User: The target is a GNAT family acetyltransferase from Bacillota: MNLILLRPAIEHKEMIVDMMLEWSASRERIVPAAIRFHDYLDYDAYLEHFHFEIEGPLPEGKVRSTTFFAYDVDRKRMVGAINIRHELNAELLHSGGHIGDGIRPSERNKGYATQMIGLALDFCRERGIRSVLMTCDASNKASARTIQKNGGIFHSDFINEIDVLEERYWIELV

The starting design is a 63-residue minibinder: HLTPGERAMNARIAKALTALLERLGEDLAEMRSLGVPEDSGEFQAVFKQYEKKAARLEAIKAA

How does it sit?

Expert: Mostly on its first helix. Binder Arg12, Ile13 and Ala16 gather around target Leu21, Lys15 and Ala19 rest against target Ala25, and Glu22 pairs with target Arg27. From the second helix, Arg56 reaches target Asp39 and Leu41. All structures and effects on binding here are computed, not measured.

User: Each round is compared with the baseline, the best design so far. What is the expected effect of the binder mutation p.Arg12Met?

Expert: It is expected to diminish binding greatly. Arg12 forms a salt bridge with target Asp18 and hydrogen-bonds to its backbone. With methionine, no reliable placement emerges, plausibly because it cannot replace those polar links.

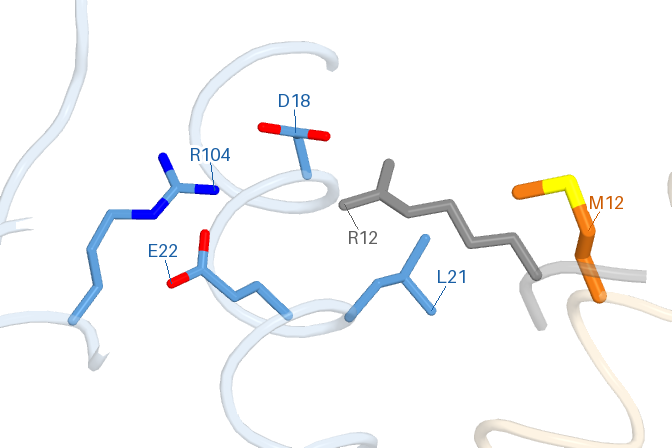
Close-up of p.Arg12Met, with the old side chain gray, the new one orange, and target Asp18, Leu21, Glu22 and Arg104 blue. The close-ups each come from a single predicted structure, whose polar contacts are dashed; the text goes by what most predictions agree on, which may be fewer bonds.

User: Is p.Arg23Val a gain, a loss or neutral?

Expert: Neutral, as predicted. Arg23 lies against target Arg29 despite their shared charge, while valine only grazes target Arg27. Lost packing and relieved repulsion may cancel.

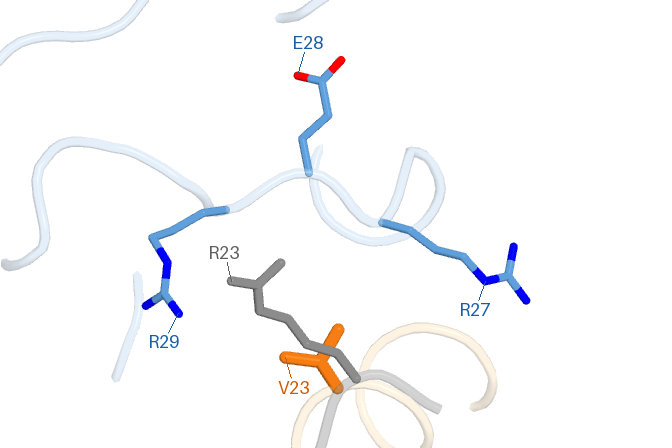
p.Arg23Val beside target Arg27, Glu28 and Arg29.

User: Is p.Ala19Val a poorer binder than the baseline?

Expert: No, it is modelled as equivalent. Valine keeps alanine's contact with target Ala25 and also reaches Arg27, without evident benefit.

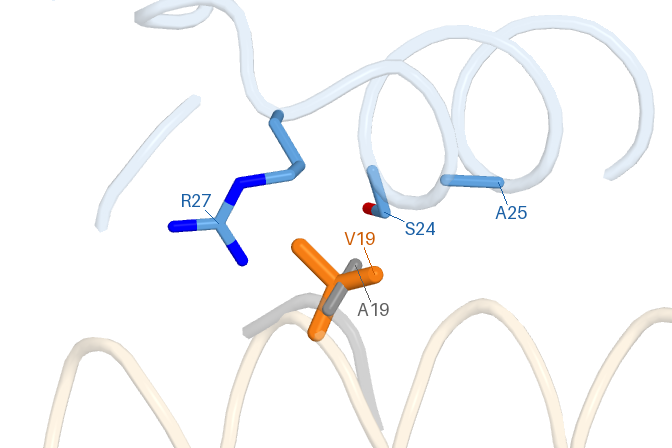
p.Ala19Val with target Ser24, Ala25 and Arg27.

User: With p.Ala16Arg, does the binder hold on any differently?

Expert: Yes, its predicted hold is far weaker. Alanine sits against target Leu21, and the arginine variant has no dependable fit, suggesting too little room for a long, charged side chain.

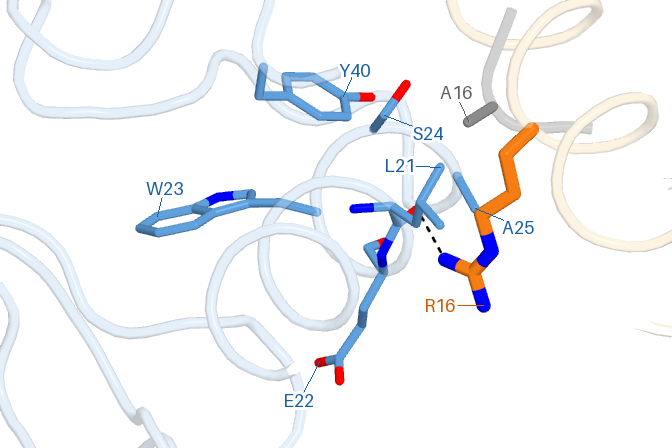
p.Ala16Arg among target Leu21, Ser24, Ala25 and Tyr40.

User: What is the effect of p.Leu20Gln?

Expert: Neutral, by prediction. Glutamine preserves leucine's packing against target Ser24 and adds a hydrogen bond to it, which may only repay the cost of shedding water.

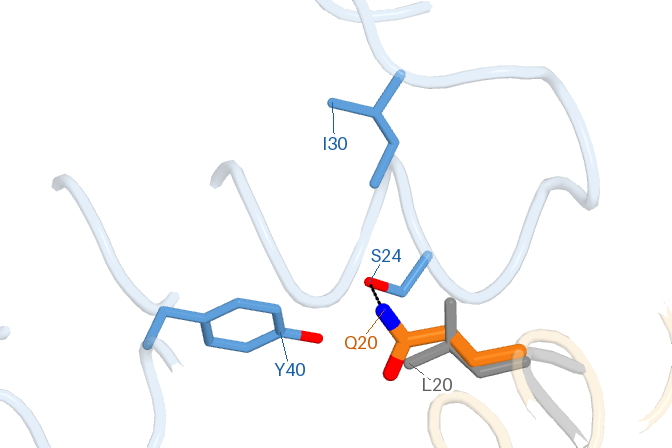
p.Leu20Gln near target Ser24, Ile30 and Tyr40.

User: What should I expect from p.Arg56Phe?

Expert: Much weaker predicted binding. Arg56 pairs with target Asp39 and leans on Leu41. The phenylalanine variant cannot be placed with confidence, so a nonpolar ring seems a poor substitute at this acidic loop.

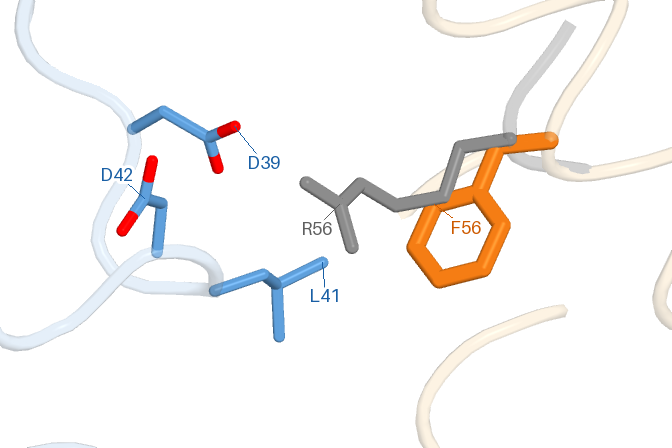
p.Arg56Phe with target Asp39, Leu41 and Asp42.

User: How would you label p.Arg12Tyr: gain, loss or neutral?

Expert: A large computed loss, with no convincing bound arrangement. Tyrosine, like methionine, lacks the charge to pair with target Asp18, which again suggests that salt bridge matters.

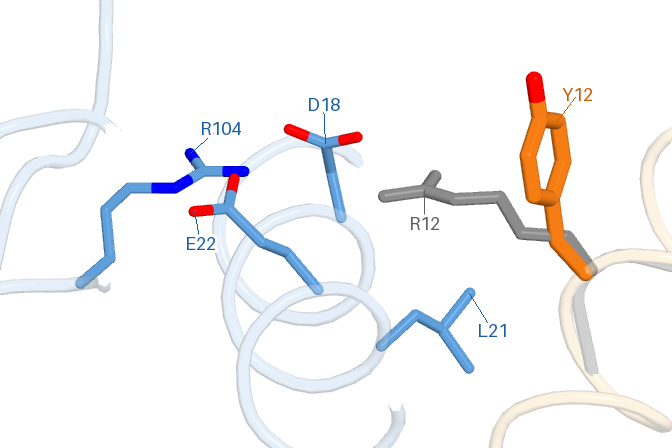
p.Arg12Tyr laid onto the earlier design's pose, near target Asp18 and Leu21.

User: Does p.Leu20Asn make a poorer binder?

Expert: Yes, poorer in the model. Asparagine scarcely reaches target Ser24, which both leucine and glutamine pack against, so it may be too small. New contacts from binder Asp27 to target Arg29 and binder Gln49 to target Phe37 do not compensate.

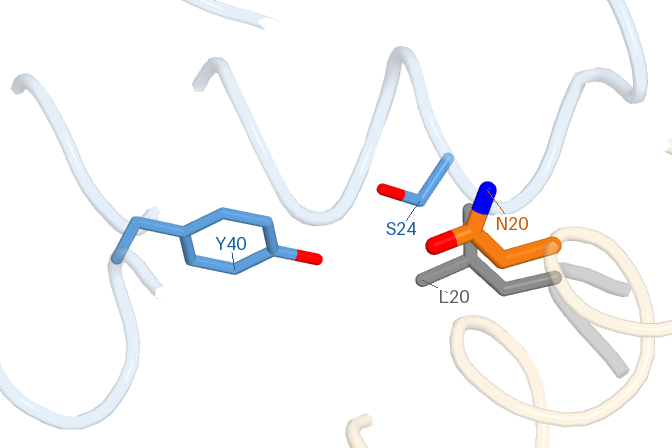
p.Leu20Asn beside target Ser24 and Tyr40.

User: Does swapping in p.Arg23Tyr change the hold?

Expert: Yes, it is predicted to loosen sharply. Arginine's contact with target Arg29 gives way to an uncertain placement. Since valine is tolerated, the bulky, rigid ring is a likelier cause than the missing charge.

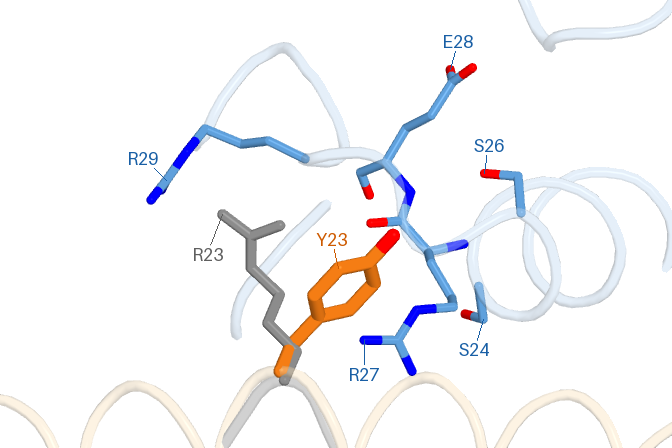
p.Arg23Tyr overlaid on the earlier design's pose, with target Arg27, Glu28 and Arg29.

User: And the effect of p.Glu26Lys?

Expert: Neutral, as computed. Neither side chain keeps a steady contact with the target. The starting design remains the baseline.

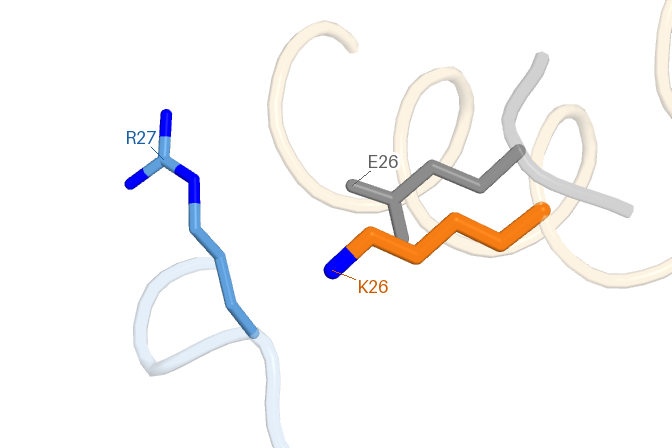
p.Glu26Lys with target Arg27.

User: What is p.Gln49Leu expected to do?

Expert: It is expected to enhance binding greatly, and it joins the baseline. On the second helix, glutamine only brushes target Phe37, whereas leucine packs against it, probably a better match for the nonpolar ring. Binder Ala16 replaces Lys15 against target Ala25, and binder Arg23 gains contact with target Arg27 and Glu28.

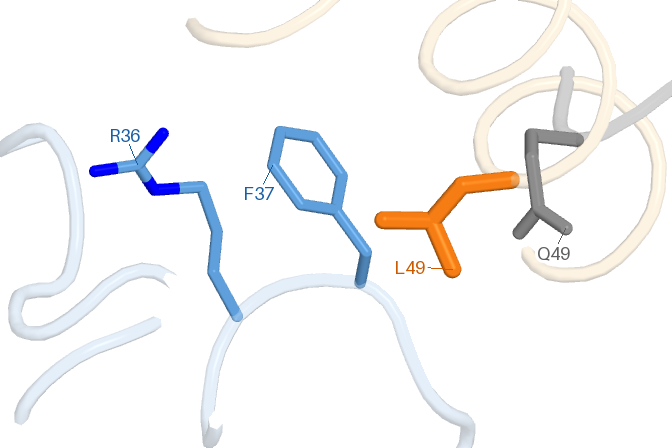
p.Gln49Leu beside target Arg36 and Phe37.

User: Gain, loss or neutral for p.Glu30Pro?

Expert: A large predicted loss. In this baseline, Glu30 forms a salt bridge with target Arg29, while the variant finds no reliable seat. Proline removes the charge and, lacking a backbone NH, may also disrupt the first helix.

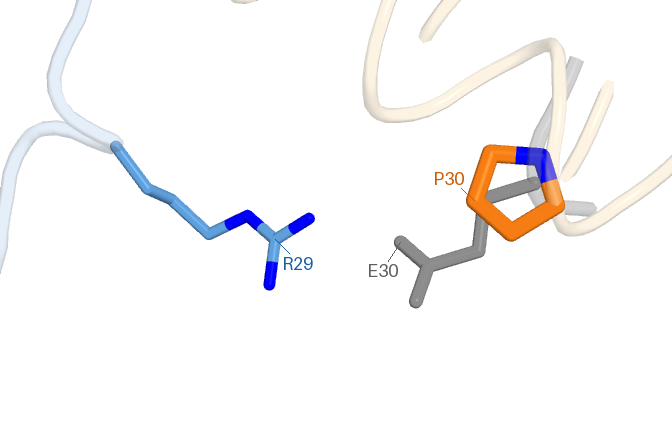
p.Glu30Pro laid onto the earlier design's pose, near target Arg29.

User: Is p.Glu26Leu a poorer binder than the baseline?

Expert: No, it is modelled as better, and it is carried forward. Glu26 pairs with target Arg27 in the baseline, yet leucine has no lasting partner. Binder Arg23 gains contact with target Arg29, and binder Leu49 with target Asp39, while binder Ala16 and Leu20 leave target Ala25 and Ser24, respectively. These contacts do not clearly explain the gain.

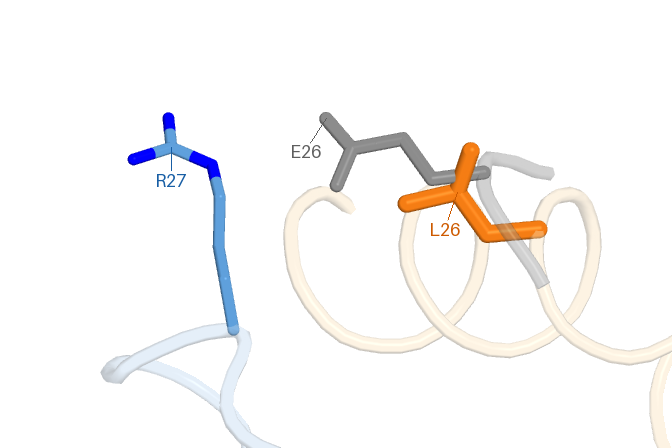
p.Glu26Leu with target Arg27.

User: If we swap in p.Ile13Gly, is the hold any different?

Expert: Yes, the computed hold is far weaker, with no trustworthy docking. Glycine removes the side chain resting on target Leu21 and may also loosen the helix.

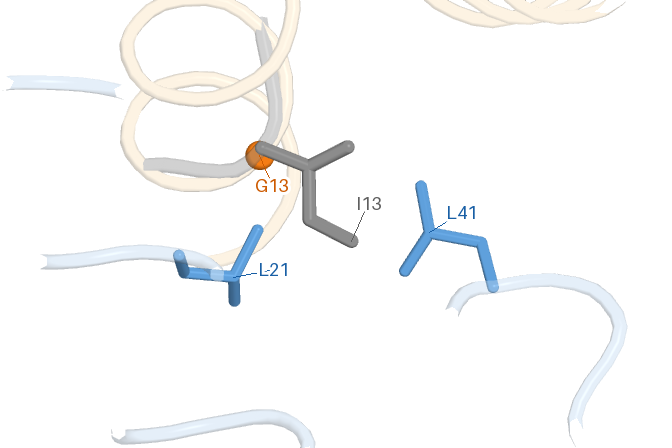
p.Ile13Gly overlaid on the earlier design's pose, near target Leu21 and Leu41.

User: Briefly, what does p.Arg23Tyr do on the current baseline?

Expert: Its predicted effect is strongly negative. Arg23 now lies along target Arg27, Glu28 and Arg29. Tyrosine again leaves the placement unresolved, consistent with a ring fitting this loop badly.

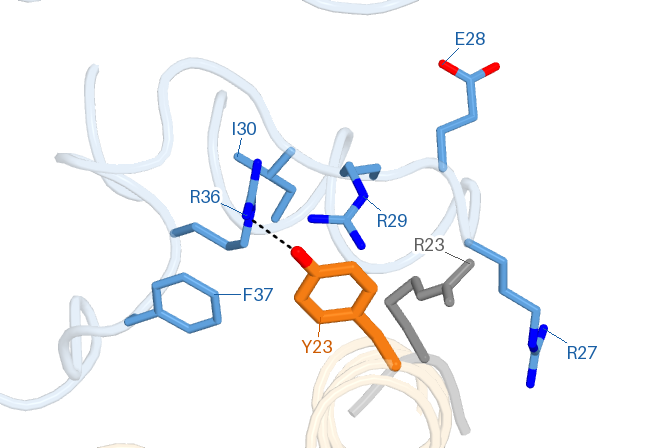
p.Arg23Tyr among target Arg27, Glu28, Arg29 and Phe37.

User: What is the expected effect of p.Arg23Glu?

Expert: It is expected to diminish binding greatly. Arginine's loop contacts give way to no dependable arrangement. An acid might seem suited to target Arg27 and Arg29, but Glu28 and the loop's backbone carbonyls could disfavor it. The contacts do not settle this.

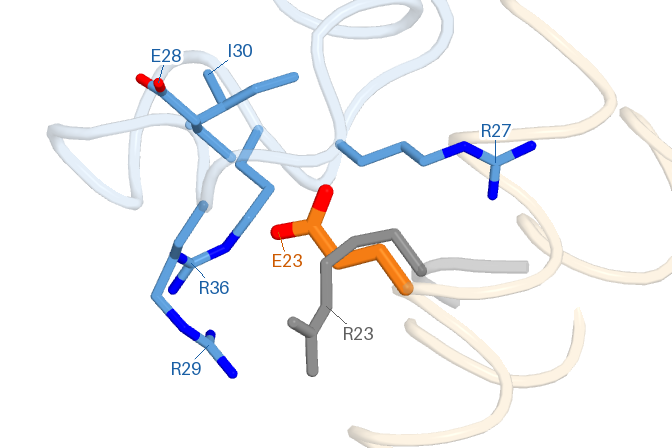
p.Arg23Glu beside target Arg27, Glu28 and Arg29.

User: Would you label p.Ala45Gln a gain, a loss or neutral?

Expert: A predicted gain, and it is kept. Alanine makes no steady contact, while glutamine reaches from the second helix to lie against target Phe37 and hydrogen-bond to that residue's backbone and to target His38. These links plausibly outweigh the lost contact between binder Leu17 and target Leu41.

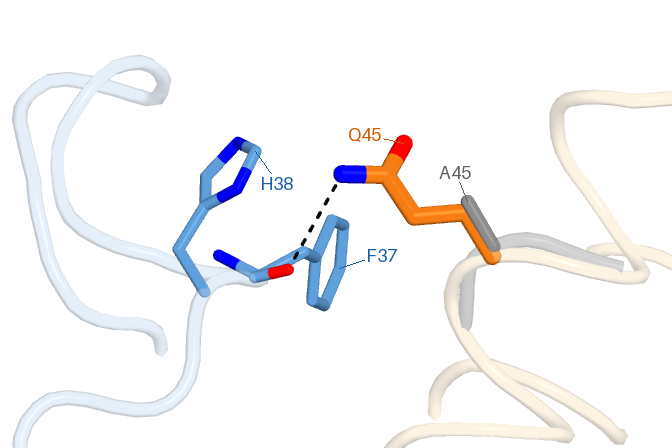
p.Ala45Gln with target Phe37 and His38.

User: Which design is best overall?

Expert: The one carrying p.Glu26Leu + p.Ala45Gln + p.Gln49Leu. It is predicted to bind far better than the start, with a confidently modelled interface.

Its sequence is: HLTPGERAMNARIAKALTALLERLGLDLAEMRSLGVPEDSGEFQQVFKLYEKKAARLEAIKAA

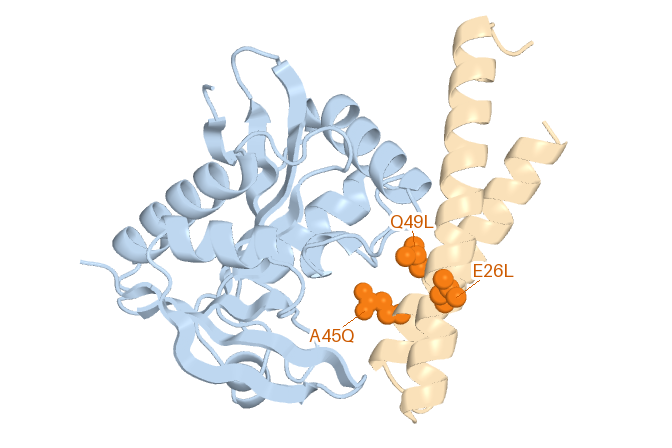
The whole final complex, with the target pale blue, the binder pale orange and the side chains changed from the start as orange spheres.

User: What does this target want from a binder?

Expert: The predictions favor arginines at binder positions 12 and 56. The first pairs with target Asp18. The second rests on target Leu41 in the final design, where binder Lys52 and Lys53 supply the salt bridges to target Asp39. Against target Leu21, they favor a substantial nonpolar side chain at binder position 13 and a small one at 16. Around target Phe37, they favor leucine at 49 for packing and glutamine at 45 for hydrogen bonds.

Binder Glu22 meets target Arg27, and binder Asp27 and Glu30 meet target Arg29, but acids are not favored everywhere along that loop. Binder position 23 keeps arginine, and 26 does better with leucine, for unclear reasons. On the starting design, valine at 19 or 23 and glutamine at 20 are tolerated.

The predictions argue against uncharged replacements at binder positions 12 and 56, glycine at 13, arginine at 16, asparagine at 20, tyrosine or glutamate at 23, and proline within the helix at 30.